Sequential edits to a nanobody against a bacterial GH16 domain-containing protein

The target is a bacterial GH16 domain-containing protein.

Target sequence: MRSGFPLLLLPLALSAGEWREVWRDDFNGKELDWTKWSVEENGHGGGNNELQYYFDRPQNLRVEDGHLIIEARKEKVNVAGVQKDYSSARIRTKRRADWLYGRFEMSAQLPAGKGVWPAFWMLPSEEKYGGWAASGEIDIMEFKGHEPDQVHGTLHFGAPWPKNIYKGQPYRLPKGDFTSGFHVFAVEWERESFRWFVDGIQVQEQKEWNSSGGPYPAPFDQKYFLLLNLAVGGGFGGPVGAETRFPARFKVDYVRVLQR

Starting nanobody, numbered sequentially along the chain: QVQLVESGGGLVQAGGSLRLSCAASGRTDGLNNMGWFRQAPGKERDIVAAINLASGRLYYADSVKGRFTISRDNAKNTVYLQMNSLKPEDTAVYYCNASWYGFSPDNEGGSWGQGTQVTVSS

This is the structural model for those sequences.
């Protein structure tokens, strides 16, 4: 509680602008908390020509030593005629938790290697304004192994494909890269603004967007759920490098959501 | 970064056909969307057809549905626009566009070709 110094007889009065934690996963249990997360299983490539098959298996998805581990592996996969050369995992809070506005924060160590594409992002719980991206997408952190000192924050909006729009920009670490230790990635989402943070530093702000399905601030005036995944290849991730080591691990120390 | 070259335009009589080609070269990794736009004199550039190269999803503007077909040659990083039953209203410069997420002037990573003229005489 950041209520300040004085103790008042009216403790229900809170100062404006104070963030309060409303949801958290510390990944401190014996397994993933299935009341918070569900798992995707597919190999359709996400519309991005991604090279992995997502599984619900301990090899690709587990909790270990207080961390969520999403692990990509190089292995031949043939599931119902879908053939892939990599496996990984993708989880989401869909139908378990969603939010309208807030601070969305993750502490993670990103995987190394050309061709890895970890992401922390959000999709709307309902397609209130039409198909993607008229109902939006919020990308808190995307990383590609080809540029290990950079992460991206992006909004997708506008009209349904193919008339969708995206806006974002990279942030480059001053020293080192995102693979050697844990970093904190966050977005602060308010009615008319998004601000991205890396390690407490504001790295981007956006205040302008639109939707063909409704007036501003659509599509970002509805509830969104969280996603975490480690994709391999695809458009953003790029080709897998000859020296890329597998397994590659996306390690998450915590995810939390605050609101005010 | 990505170079797009359109070809196959020309002069054709109403009711005729043309086949446009768009060849992509350079950094083509990450191109998930390719599409055709057209711009008539004094008009804004409008989308005609699009294909998502990963999923195969297709889009056609209402004005060309049933007459135009977009297709691809994955081995050559090339998309085609088969234009049948052409009308004088189809007269325009046709542009190819490629991008990662979609087709907007503000989208990063998008690229435009120089265009190819299609003229449909009555």
């Amino acid at each position: 509680m950041r209520s300040g110094f004085p103790l008042l007889l009216l403790p229900l009065a809170l100062s404006a602008g104070e963030w309060r934690e409303v949801w958290r996963d510390d990944f401190n249990g014996k397994e993933l908390d299935w009341t918070k997360w569900s798992v995707e299983e597919n190999g359709h490539g996400g519309g991005n020509n991604e090279l992995q098959y997502y599984f619900d298996r301990p090899q690709n998805l587990r909790v270990e030593d207080g961390h969520l581990i999403i692990e990509a592996r190089k292995e031949k996969v043939n599931v119902a005629g879908v053939q892939k050369d990599y496996s990984s995992a993708r989880i989401r809070t869909k139908r378990r938790a969603d939010w309208l506005y807030g601070r969305f924060e993750m502490s993670a160590q990103l995987p190394a290697g050309k061709g890895v594409w970890p992401a922390f992002w959000m999709l709307p719980s309902e397609e209130k304004y039409g198909g993607w991206a008229a109902s939006g997408e919020i990308d808190i952190m995307e990383f590609k192994g080809h540029e290990p000192d950079q992460v991206h924050g992006t909004l997708h909006f506008g009209a349904p494909w193919p008339k969708n729009i995206y806006k974002g920009q990279p942030y480059r670490l001053p020293k080192g890269d995102f693979t050697s230790g844990f970093h904190v990635f966050a977005v602060e989402w308010e009615r008319e603004s998004f601000r991205w943070f890396v390690d407490g530093i504001q790295v981007q702000e956006q205040k302008e967007w639109n939707s063909s399905g409704g007036p501003y601030p659509a599509p970002f005036d509805q509830k969104y759920f969280l996603l975490l995944n480690l994709a391999v290849g695809g458009g953003f991730g790029g080709p897998v490098g000859a020296e890329t080591r597998f397994p590659a691990r996306f390690k998450v120390d915590y995810v939390r959501v605050l609101q005010r | 970064q990505v170079q797009l070259v359109e070809s196959g335009g020309g002069l054709v009589q109403a009711g005729g056909s043309l086949r446009l080609s768009c060849a992509a070269s350079g950094r083509t990794d990450g191109l998930n969307n390719m599409g055709w736009f057209r711009q008539a004199p004094g008009k804004e550039r409008d989308i005609v057809a699009a294909i998502n190269l990963a999923s195969g999803r297709l889009y056609y503007a209402d004005s060309v549905k049933g007459r135009f077909t977009i297709s691809r040659d994955n081995a050559k990083n090339t998309v085609y626009l088969q234009m049948n039953s052409l009308k004088p209203e189809d007269t325009a410069v046709y542009y190819c566009n490629a991008s990662w997420y979609g087709f907007s002037p503000d989208n990063e990573g998008g690229s435009w070709g120089q265009g190819t003229q299609v003229t449909v005489s009555s």

All structures and effects on binding described here are computational predictions that have not been tested by experiment.

Round 1 applies D29->Y/R57->E/S104->N to the binder. D29 in CDR1 grazes target G235 and P239, R57 in CDR2 rests on target W161, and S104 in CDR3 lies against target I165. As a result of these edits, predicted affinity increases, and the variant becomes the parent sequence. Y29 packs against target G238 and P239, while E57 and N104 keep their predecessors' partners. An aromatic ring plausibly covers the glycine-proline surface better than a short carboxylate, although the three contributions cannot be separated.

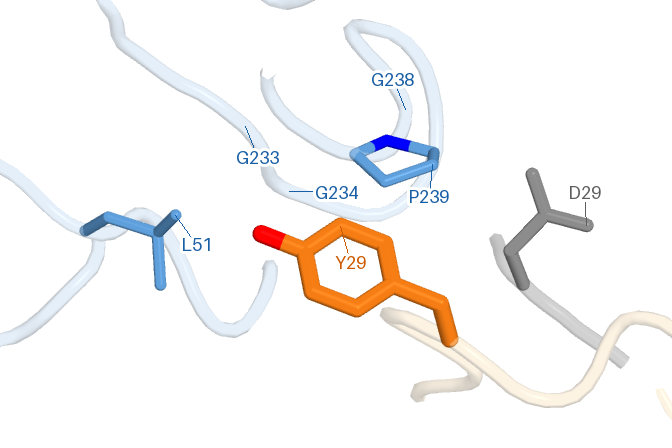
D29->Y near target G234, G238 and P239, with the old side chain gray, the new one orange and target residues blue. These views use one predicted model apiece and draw its polar contacts as dashes; the text counts only contacts that most of the models share.

Round 2 tests N32->H/S99->F. N32 in CDR1 hydrogen-bonds to target N48, N49 and the G47 backbone, and S99 in CDR3 brushes target Y166. Judged against the parent sequence, the modelled hold is neither firmer nor looser, and the edits are not kept. H32 retains only the hydrogen bond to target G47 but still leans on N48, and F99 scarcely reaches target W161 and P162. The lost bonds may be worth little, or the two edits may offset each other.

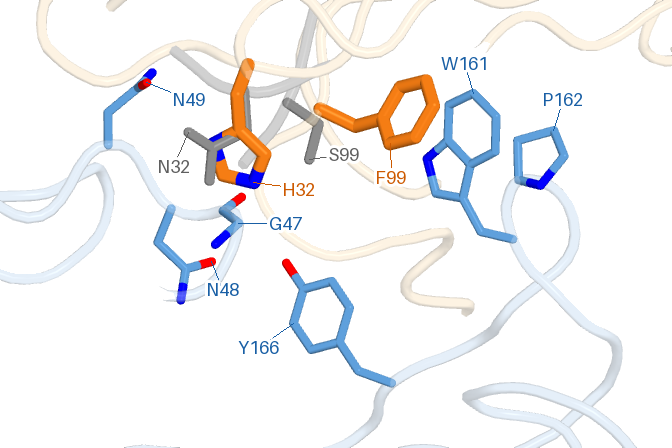
N32->H/S99->F with target G47, N48, N49, W161, P162 and Y166.

Round 3 introduces Y59->K in CDR2, where the tyrosine lies against target W161 and P162 and hydrogen-bonds to K163. The binder with this edit is predicted to underperform the parent sequence by a wide margin and is discarded. Its placement on the target is too uncertain to assign contacts. Lysine probably cannot replace a flat ring against tryptophan and proline, and its charge may be repelled by target K163.

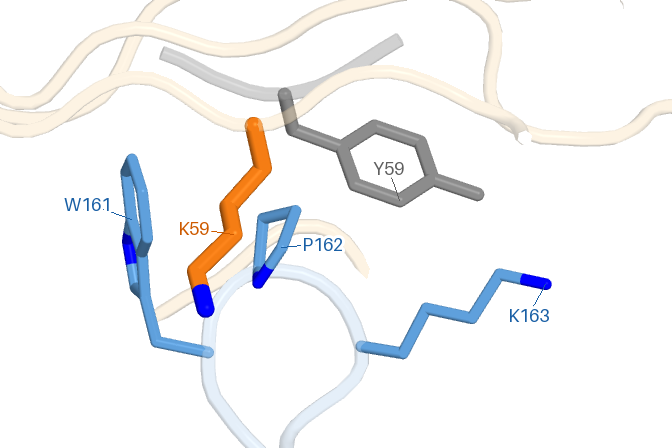
Y59->K with target W161, P162 and K163.

Round 4 makes F103->V/N104->L in CDR3, where F103 contacts target P162 and N104 contacts target I165. As a result, computed affinity decreases, and the parent sequence stands. V103 sits against target N164 and Y166, L104 forms a main-chain hydrogen bond with target P162, and the backbone bond to target N164 passes from binder Y101 to G102. These shifts suggest that the loop settles into a less favorable register.

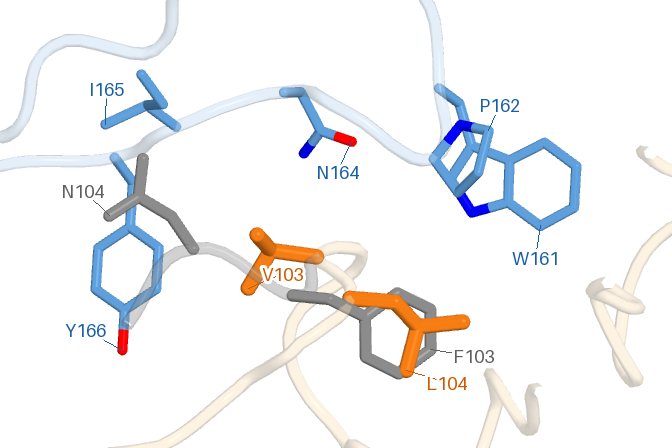
F103->V/N104->L with target W161, P162, N164, I165 and Y166.

Round 5 combines L31->P/Y59->F/D106->S. L31 in CDR1 and D106 in CDR3 lightly touch target N49 and K167, respectively, while Y59 engages target W161, P162 and K163. Relative to the parent sequence, the predicted hold is looser, and the edits are dropped. F59 preserves the ring packing but has no hydroxyl to bond with target K163, and neither P31 nor S106 makes a lasting contact. The missing hydroxyl may matter, but so may proline's constraint on CDR1 or the loss of charge at 106.

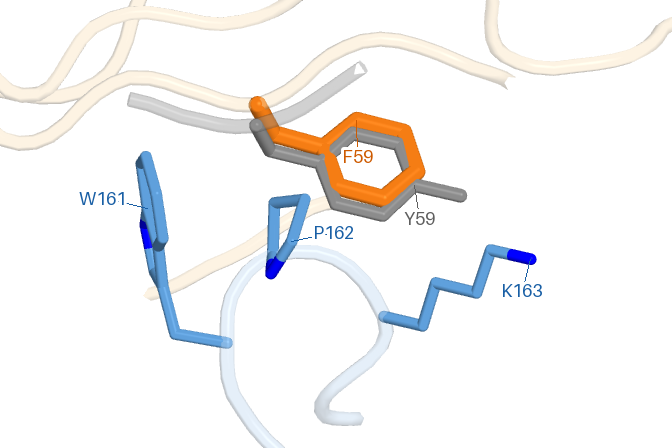
Y59->F with target W161, P162 and K163.

Round 6 examines Y101->G in CDR3. The tyrosine packs against target H156 and Y166, and its backbone hydrogen-bonds to target N164. The binder with this edit roughly matches the parent sequence in predicted affinity and does not replace it. G101 only skims target N164 and Y166. The ring apparently contributes little overall despite its contacts, or the backbone freedom of glycine makes up for its removal.

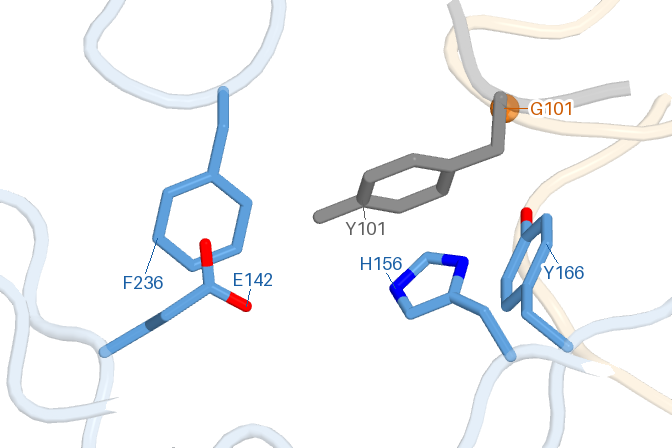
Y101->G with target E142, H156, Y166 and F236.

Round 7 edits adjacent CDR3 residues, W100->P/Y101->G. W100 rests on target G235, and Y101 on target H156 and Y166. With both edits, predicted affinity increases, giving a new parent sequence. P100 and G101 make only glancing contact around target Y166, while binder A54 gains packing against target N49. Because Y101->G alone is about neutral, the gain points to W100->P, at least beside glycine. Proline may favor a useful loop shape, since the contacts explain little.

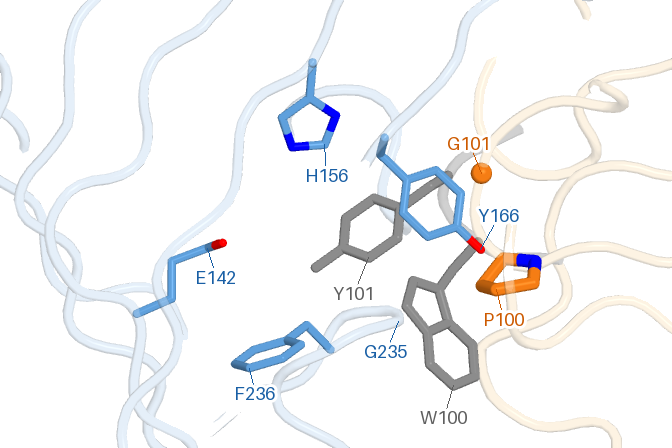
W100->P/Y101->G with target E142, H156, Y166, G235 and F236.

Round 8 tests Y59->A/N107->K. Y59 covers target W161 and P162, while N107 in CDR3 hydrogen-bonds to the backbone of target N164 and Y166 and packs against the latter. Judged against the parent sequence, the modelled hold is far looser, and neither edit is retained. No reliable bound arrangement emerges. Removing the ring at 59 could be sufficient, given round 3, so the cost of losing the amide at 107 remains unknown.

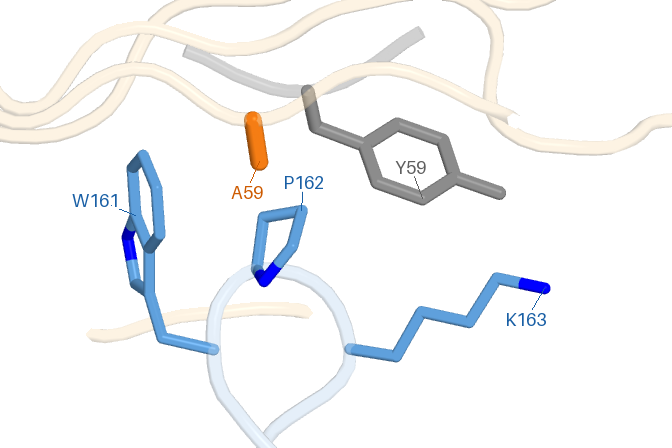
Y59->A with target W161, P162 and K163.

Round 9 makes E108->F in CDR3, where the glutamate bonds to target Y166 through its own backbone. The resulting binder is predicted to underperform the parent sequence and is set aside. F108 keeps that bond and adds packing against target Y166, so the contacts do not account for the decline. A hydrophobic ring may be poorly suited to a position that could remain largely exposed to water.

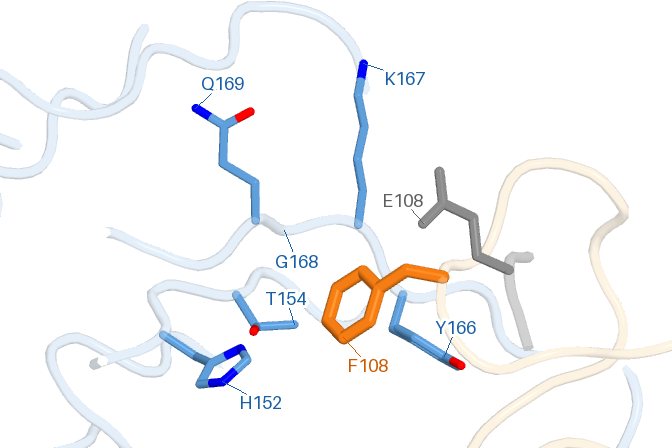
E108->F with target H152, T154, Y166, K167 and Q169.

Round 10 introduces D106->E at a CDR3 residue that has no persistent target contact in the parent sequence. As a result of this edit, computed affinity increases, and E106 is carried forward. The glutamate lies against target I165. Its extra methylene probably lets it reach the isoleucine while preserving the negative charge.

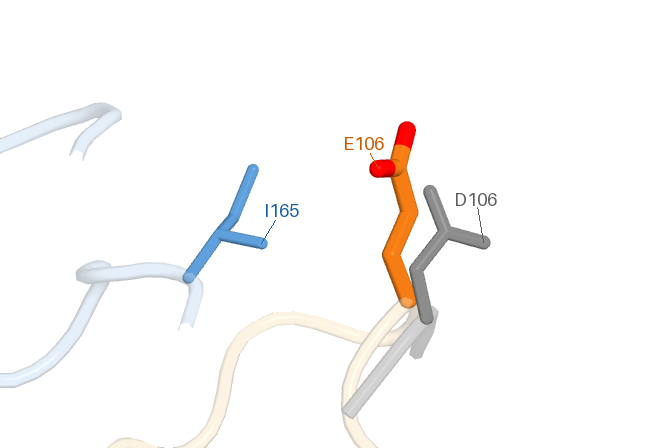
D106->E with target I165.

Round 11 pairs A54->G/F103->L. A54 in CDR2 contacts target G47, N48 and N49, and F103 meets target P162 through both packing and a main-chain hydrogen bond. The variant's predicted hold is firmer than that of the parent sequence, which it replaces. L103 keeps both interactions, whereas G54 only brushes target N49. Binder N52 gains a hydrogen bond to the target G47 backbone, and binder N32 and I47 gain packing against target N48 and K163, respectively, although E108 loses its bond to target Y166. Glycine may let CDR2 settle closer, but neither edit is tested alone.

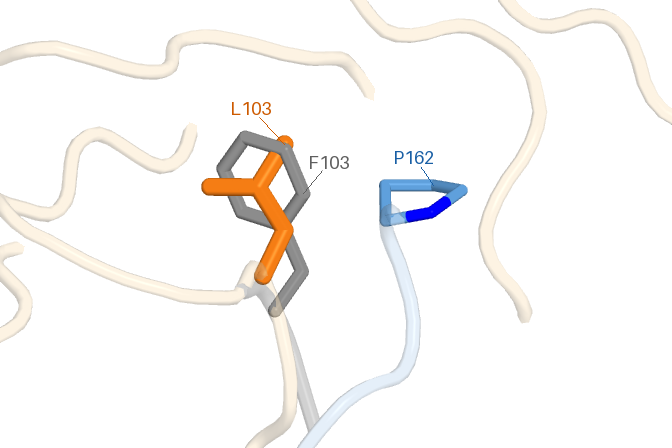
F103->L with target P162.

Round 12 applies Y29->R/G54->F/E57->L. Y29 lies across target G234, G238 and P239 and hydrogen-bonds to the G234 backbone, G54 grazes target N49, and E57 rests on target W161. This binder is expected to fall far short of the parent sequence and is not kept. R29 makes only marginal contact with target G235 and P239, and L57 stays on target W161. F54 packs against target N48 and N49, while binder N32 loses its packing there. Loss of the ring at 29 and crowding at 54 are both plausible causes, and an effect at 57 cannot be excluded.

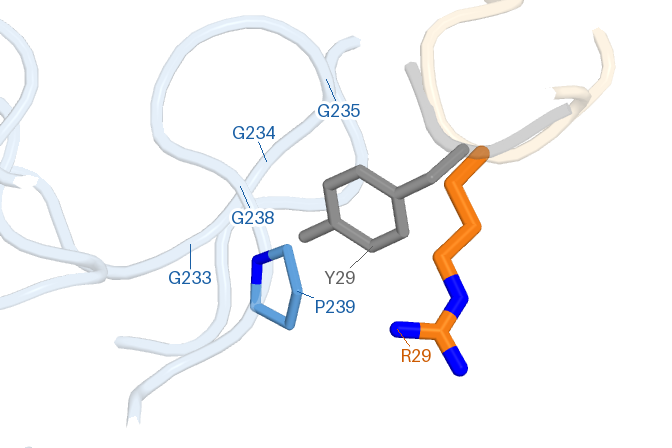
Y29->R with target G233, G234, G235, G238 and P239.

Round 13 tests Y29->W/L103->I, replacing the tyrosine bonded to target G234 and the leucine on target P162. With these edits, predicted affinity decreases, and the parent sequence is unchanged. W29 still covers target G238 and P239 but loses the G234 contacts. I103 keeps the leucine's interactions, yet binder N104 loses its packing against target I165 and binder G109 its backbone bond to target Y166. The missing hydroxyl may be responsible, or beta-branching at 103 may disturb CDR3, which would also fit round 4.

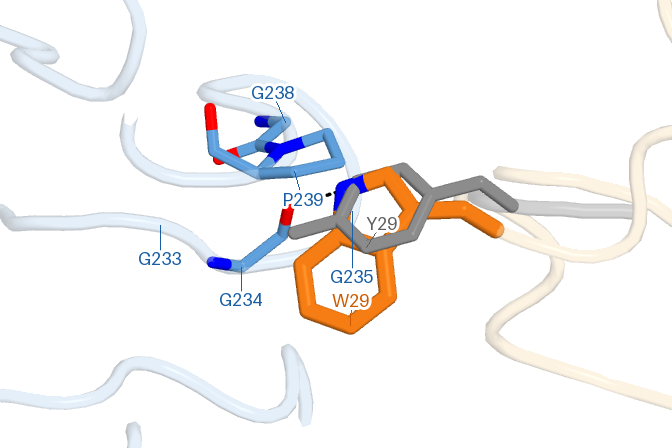
Y29->W with target G233, G234, G235, G238 and P239.

Round 14 makes E108->K at a CDR3 position that now lacks a stable target contact. Judged against the parent sequence, the modelled hold is firmer, and the edit is adopted. K108 likewise finds no steady partner. Binder N33 gains packing against target W161, while binder N32 and L103 lose packing and G109 loses its bond to target Y166. These changes do not explain the gain, which may reflect a longer-range effect of reversing the charge.

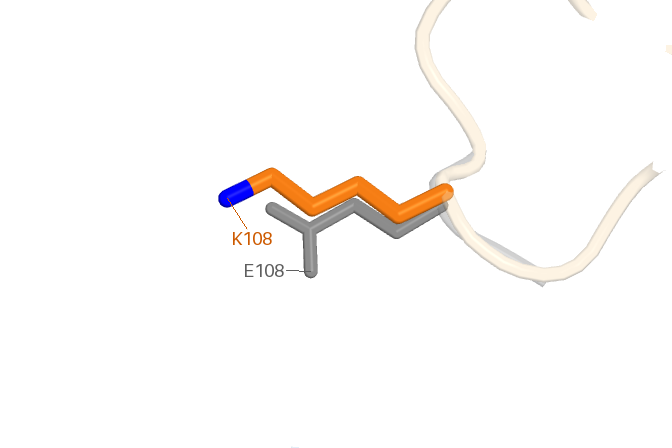
E108->K, with no target residue near enough to be drawn.

The best design carries D29->Y/A54->G/R57->E/W100->P/Y101->G/F103->L/S104->N/D106->E/E108->K. It is predicted to bind far better than the starting nanobody, and its interface is modelled with confidence.

Final sequence: QVQLVESGGGLVQAGGSLRLSCAASGRTYGLNNMGWFRQAPGKERDIVAAINLGSGELYYADSVKGRFTISRDNAKNTVYLQMNSLKPEDTAVYYCNASPGGLNPENKGGSWGQGTQVTVSS

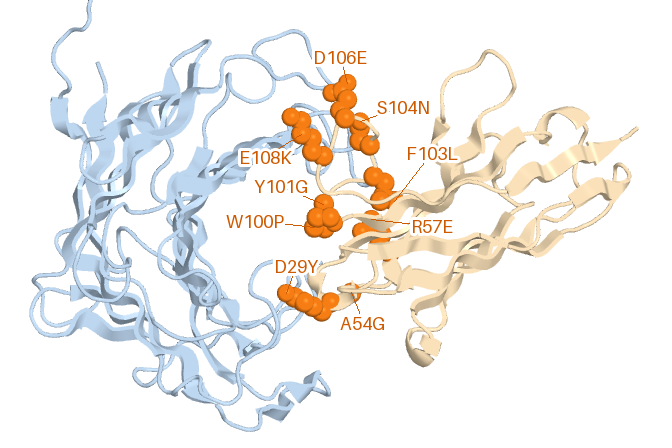
The whole final complex, with the target pale blue, the binder pale orange and side chains that differ from the start as orange spheres.

The predictions favor a binder that surrounds target W161, P162 and K163, here using binder N33, I47, A50, N52, E57 and Y59. The clearest preference is for tyrosine at 59, whose ring covers the tryptophan and proline and whose hydroxyl can bond to the lysine. CDR3 adds hydrogen bonds to the target backbone between P162 and Y166, through the main chain of L103 and the asparagines at 104 and 107. Tyrosine at binder 29 covers a second patch at target G238 and P239. Around these contacts, the models favor proline and glycine at binder 100 and 101, glutamate at 106, lysine at 108 and, less certainly, glycine at 54.

The predictions argue against replacing binder Y59 or placing phenylalanine at 108. On the weaker evidence of combined edits, they also disfavor arginine or tryptophan at 29, bulk at 54 and beta-branched residues at 103. Aromatic rings appear most useful against the target's two proline-containing patches, while smaller or polar side chains are predicted to serve CDR3 as well or better.